Binding a helical surface on a YlbF family regulator

A surface that mixes nonpolar side chains with charges and amides poses a chemical problem: a binder must cover the greasy parts while compensating any polar group it cuts off from water. The target here, a YlbF family regulator from Eubacteriales, presented such a mixture along its helices. The binder was a three-helix miniprotein of 65 residues.

Target sequence: MNEIKDCIDALLAAVQNSEEYQEFMKYKALVEQDPGLMERVNAFRANNFRLQNEANRDELFRVTEQLNRESRELRSDPLVNAFLDAELALCKLMQRICKSLTEGIELDVPEL

Starting binder: MSERVREAKQAYRNDMLMYRLLAGEDFDEEAYRRFEGWVKYLLIRQLIQDGASKEELAALFRFFQ

All structures and binding outcomes below were computed, not measured. Each step mutated the best design so far, called the parent, and was judged against it.

The first step combined D15M in binder helix 1 with R45Q in helix 2. The starting design could not be placed reliably on the target, so neither old residue had assignable contacts. Of the two designs, the variant was predicted to be the far better binder, and it became the parent. M15 lay against target Q95 and C98, while Q45 met target F44 and hydrogen-bonded to S71. Removing charges from partly nonpolar surroundings plausibly made burial cheaper, though neither mutation could be credited alone.

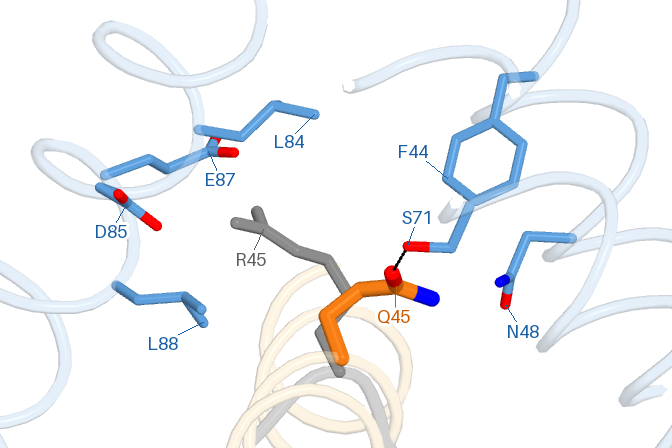
Binder R45Q near target F44, S71 and E87, with the old side chain gray, the new one orange and target residues blue. The close-ups each come from a single predicted structure, whose polar contacts are dashed; the description keeps to bonds found in a majority of the models.

Step two paired L42R in helix 2 with F61Q in helix 3. Binder L42 had touched target E87 and C91, and binder F61 had rested among target Q52, L60, V63, T64 and L67. The variant was expected to bind far worse, and the parent stayed. No dependable binding arrangement remained. Taking an aromatic ring from a largely nonpolar patch was one likely cost, but the new arginine could also have contributed.

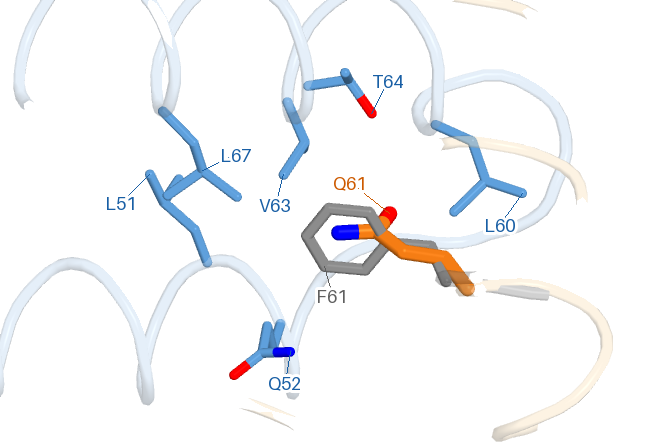
Binder F61Q among target Q52, L60, V63, T64 and L67.

Step three made K40T in helix 2, where the lysine only grazed target Q52. Its predicted binding was judged equivalent to the parent's, and it was not kept. The threonine hydrogen-bonded to Q52, and binder K54 gained contact with target E65. A hydrogen bond at the rim may merely replace one to water.

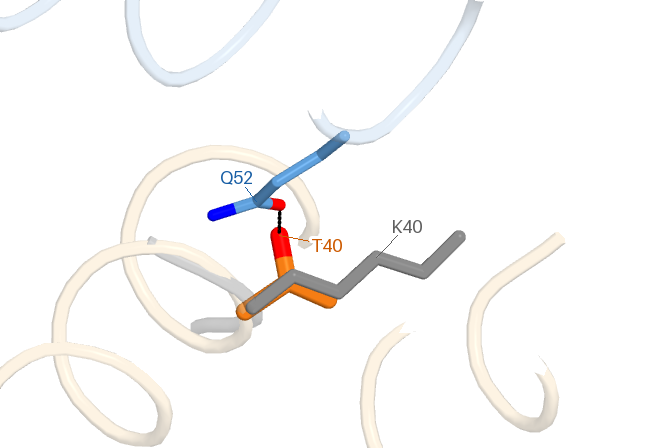
Binder K40T beside target Q52.

Step four introduced A11S in helix 1, whose alanine sat against target Q95. This binder roughly matched the parent in modelled binding, so alanine stayed. Serine preserved the contact and added a hydrogen bond to Q95, while binder W38 and K54 picked up target M94 and E65, respectively. Either small side chain apparently suited the position.

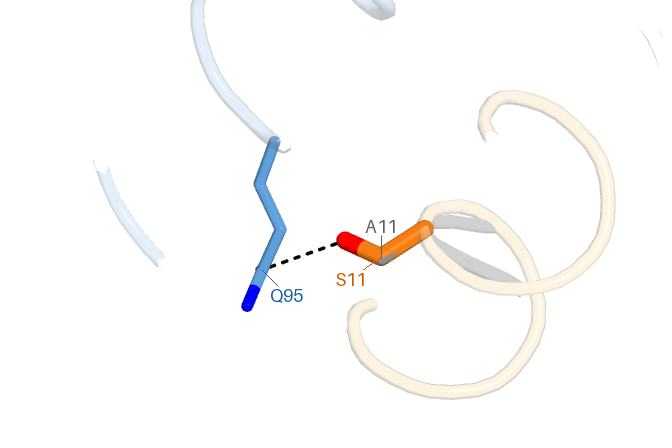
Binder A11S beside target Q95.

Step five tried L42Q, replacing the leucine that lay against target E87 and C91. The mutation improved predicted affinity and was carried forward. Glutamine kept both contacts and hydrogen-bonded to E87. Binder W38 gained packing against target E87 and M94, although binder I48 lost target L67. An amide probably suited this spot because it could donate a hydrogen bond to a carboxylate that leucine could only cover.

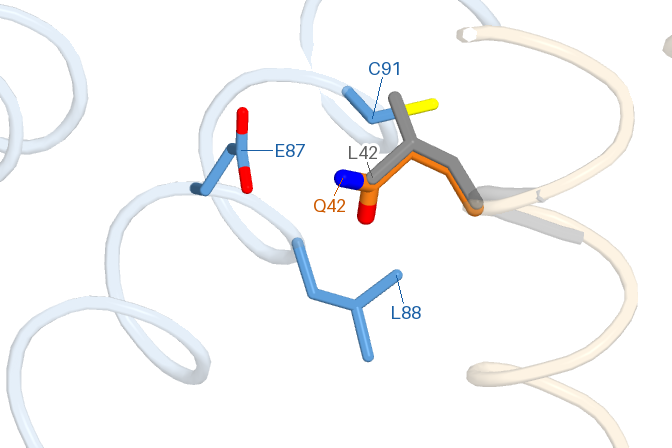
Binder L42Q near target E87, L88 and C91.

Step six made Q42R, exchanging that glutamine, with its bond to target E87 and contact with C91, for a positive side chain. Between parent and variant, the predictions favored the parent by a wide margin. Arginine formed a salt bridge with target E87 and touched L88 and C91, but binder W38 lost its packing against E87. The longer side chain may have crowded its neighbors or been costly to bury, even beside an opposite charge.

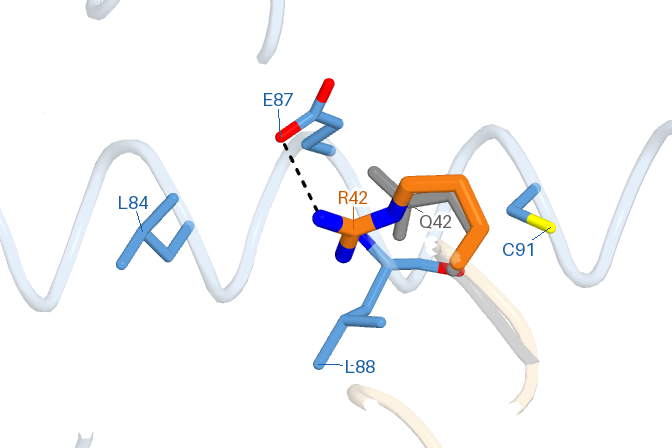
Binder Q42R near target L84, E87, L88 and C91.

Step seven tested L22E in helix 1, where leucine contacted target I8. The variant was predicted to bind worse and was dropped. Glutamate found no lasting partner on the target, suggesting that a useful nonpolar contact had been traded for a charge that preferred water.

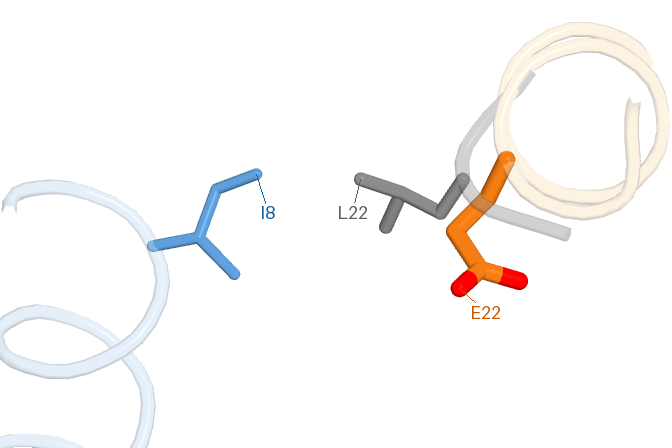
Binder L22E beside target I8.

Step eight combined A11M in helix 1 with K54V in helix 3. The alanine had touched target Q95, and the lysine target F61. Computed binding was judged far worse than the parent's, and neither mutation was kept. Both new residues retained those partners, so the contacts did not explain the loss. Methionine might have been too bulky, and valine generally fits helices poorly, but the two effects were not separated.

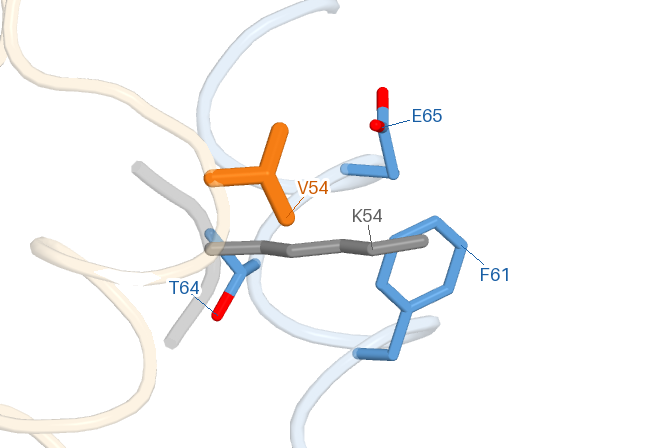
Binder K54V near target F61, T64 and E65.

Step nine made Q42W, putting a large ring where glutamine had bonded to target E87 and touched C91. This binder underperformed the parent in predicted binding, so glutamine stayed. Tryptophan touched both residues without the hydrogen bond. Binder W38 lost its own bond to E87 and gained target R45 and F49, binder Y41 also reached F49, and binder M15 and F35 both lost target M94. The extra bulk seemed to have displaced the surrounding packing.

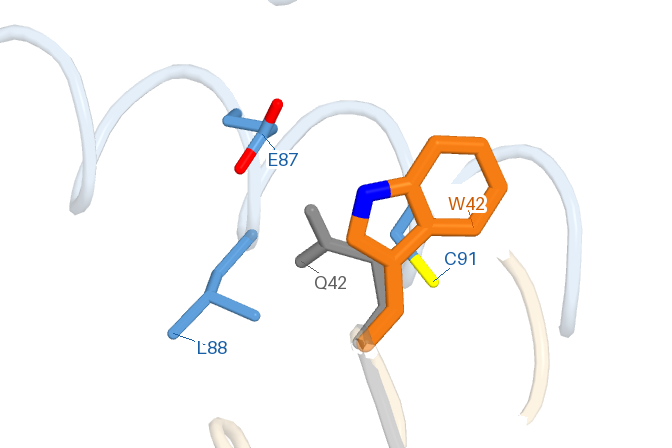
Binder Q42W near target E87, L88 and C91.

Step ten changed neighbors in helix 1 with Q10E and A11Y. The glutamine had no persistent target contact, while the alanine lay against target Q95. Together the mutations sharply weakened predicted affinity and were discarded. The binder could no longer be positioned with confidence. As in step eight, a large residue at position 11 was a reasonable suspect, although the added negative charge could not be ruled out.

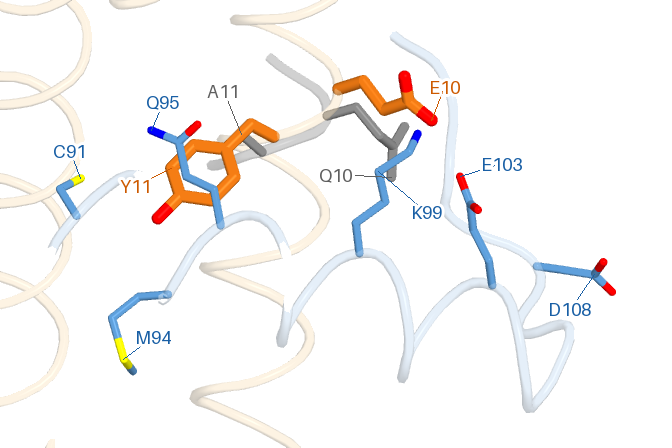
Binder Q10E and A11Y with target M94, Q95, K99, E103 and D108.

Step eleven made M18A in helix 1, shortening a methionine that reached target C98, L101 and T102. Of the two designs, the better predicted binder was the variant, which became the parent. Alanine touched only C98, but binder L22 now reached target L101 and binder I48 regained target L67. Trimming the side chain may have let the helices settle more comfortably, a reminder that a residue with several contacts can still be in the way.

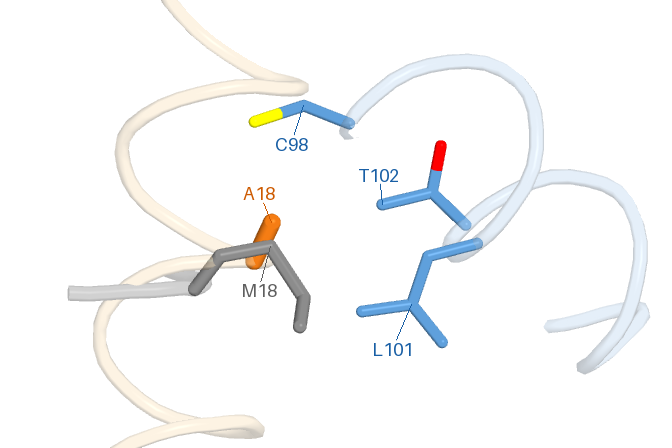
Binder M18A near target C98, L101 and T102.

Step twelve tried N14Q in helix 1, where asparagine touched target C98 and K99 and hydrogen-bonded to T102. The variant was expected to bind about equally, and the parent was retained. Glutamine lay along target K99 and T102 and bonded to E103 instead. The longer amide apparently exchanged one set of interactions for a comparable one.

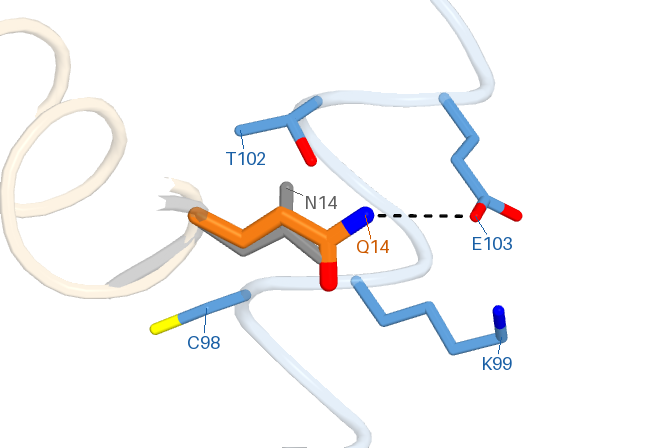
Binder N14Q near target C98, K99, T102 and E103.

Step thirteen introduced Q46I in helix 2. The glutamine had rested on target L88 and K92 and hydrogen-bonded to Q95. Against the parent, modelled binding was judged far worse, and the mutation was rejected. Isoleucine kept the packing but could not bond to Q95. Binder Q49 switched its hydrogen bond from target R75 to K92, while binder Q45 and I48 lost target F44 and L67, respectively. The missing amide and the branched shape may both have unsettled this stretch of helix.

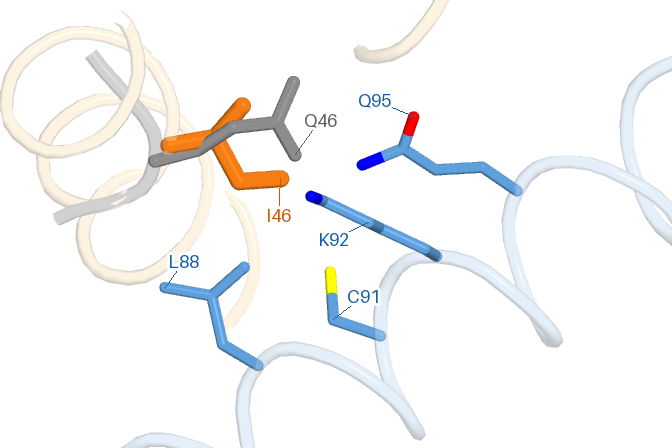
Binder Q46I near target L88, C91, K92 and Q95.

Step fourteen paired Q42H with K54Y. Binder Q42 had bonded to target E87 and touched C91, while K54 in this parent lay on target F61 and formed a salt bridge with E65. The double mutant fell far short of the parent in predicted binding and was set aside. Histidine preserved the contacts at position 42. Tyrosine touched target L60 and F61 but gave up the salt bridge, and binder Q49 and E55 lost target R75 and F61, respectively. That pattern cast suspicion on the tyrosine without clearing the histidine.

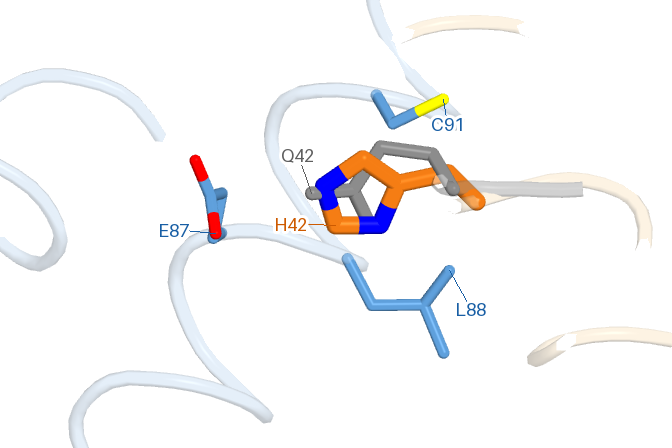
Binder Q42H near target E87, L88 and C91.

Step fifteen made I44Q in helix 2, where isoleucine only brushed target N48 and Q52. The mutation left predicted affinity about where it was and was not adopted. Glutamine hydrogen-bonded to target N48, and binder Q45 recovered a bond to target S71, but binder I48 lost target L67. The polar gains and the packing loss may have cancelled.

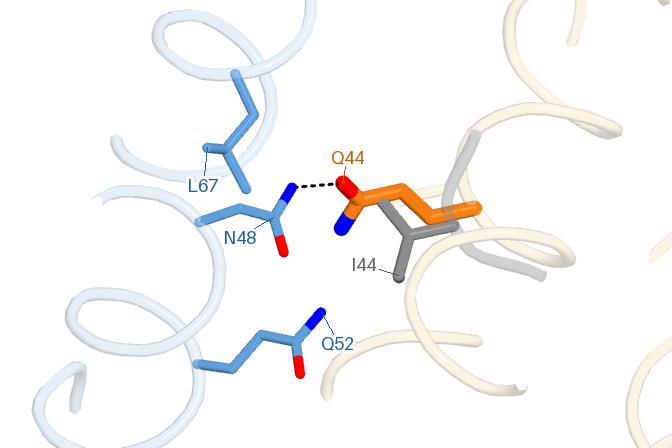
Binder I44Q near target N48, Q52 and L67.

Step sixteen tested K40R, replacing the lysine that skimmed target Q52. Neither design was predicted to bind appreciably better, so the parent stayed. Arginine made only glancing contact with target Q52 and N53. Together with K40T, this suggested that the position contributed little.

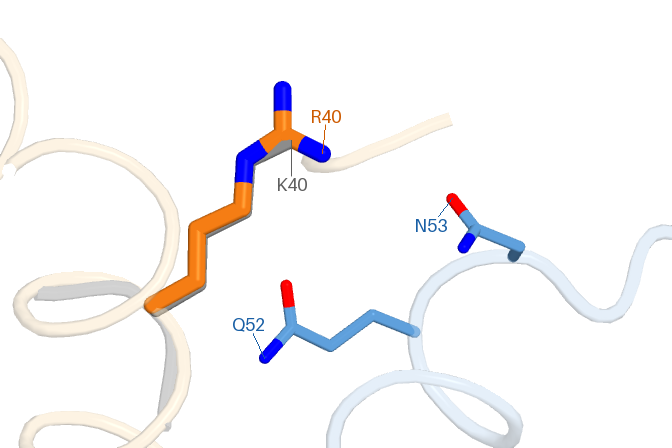
Binder K40R near target Q52 and N53.

The best design overall came from step eleven and carried D15M, M18A, L42Q and R45Q. It had a confidently modelled interface and was predicted to bind far better than the start.

Final binder: MSERVREAKQAYRNMMLAYRLLAGEDFDEEAYRRFEGWVKYQLIQQLIQDGASKEELAALFRFFQ

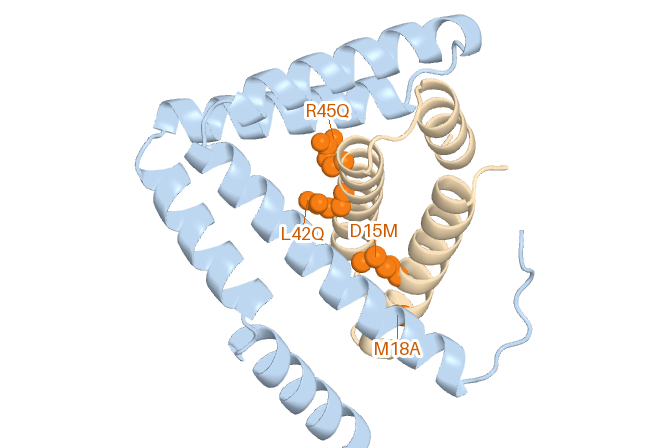
The final complex, with the target pale blue, the binder pale orange and the side chains changed by D15M, M18A, L42Q and R45Q as orange spheres.

For this target, the predictions favored nonpolar packing of the right size. On binder helix 1, that meant methionine at 15 against target M94, Q95 and C98, alanine at 18 over C98, leucine at 22 against I8 and L101, and probably a small residue at 11. Aromatic residues supplied more of the modelled interface, although none was mutated alone: binder F35 and W38 met target M94, Y41 met target F44, and binder F61 covered target V63, T64 and L67.

Along helix 2, the predictions favored neutral amides, with glutamine at 42 facing target E87, at 46 bonding to target Q95 and, on the evidence of a paired change, at 45 beside target F44. On helix 3, lysine at 54 seemed worth keeping for its reach across target F61 to E65. Binder positions 14, 40 and 44 tolerated the substitutions tried, and new hydrogen bonds there brought no clear predicted gain. The choices to avoid were arginine or tryptophan at 42, glutamate at 22, isoleucine at 46 and, less certainly, bulk at 11, the original charges at 15 and 45, or loss of the ring at 61.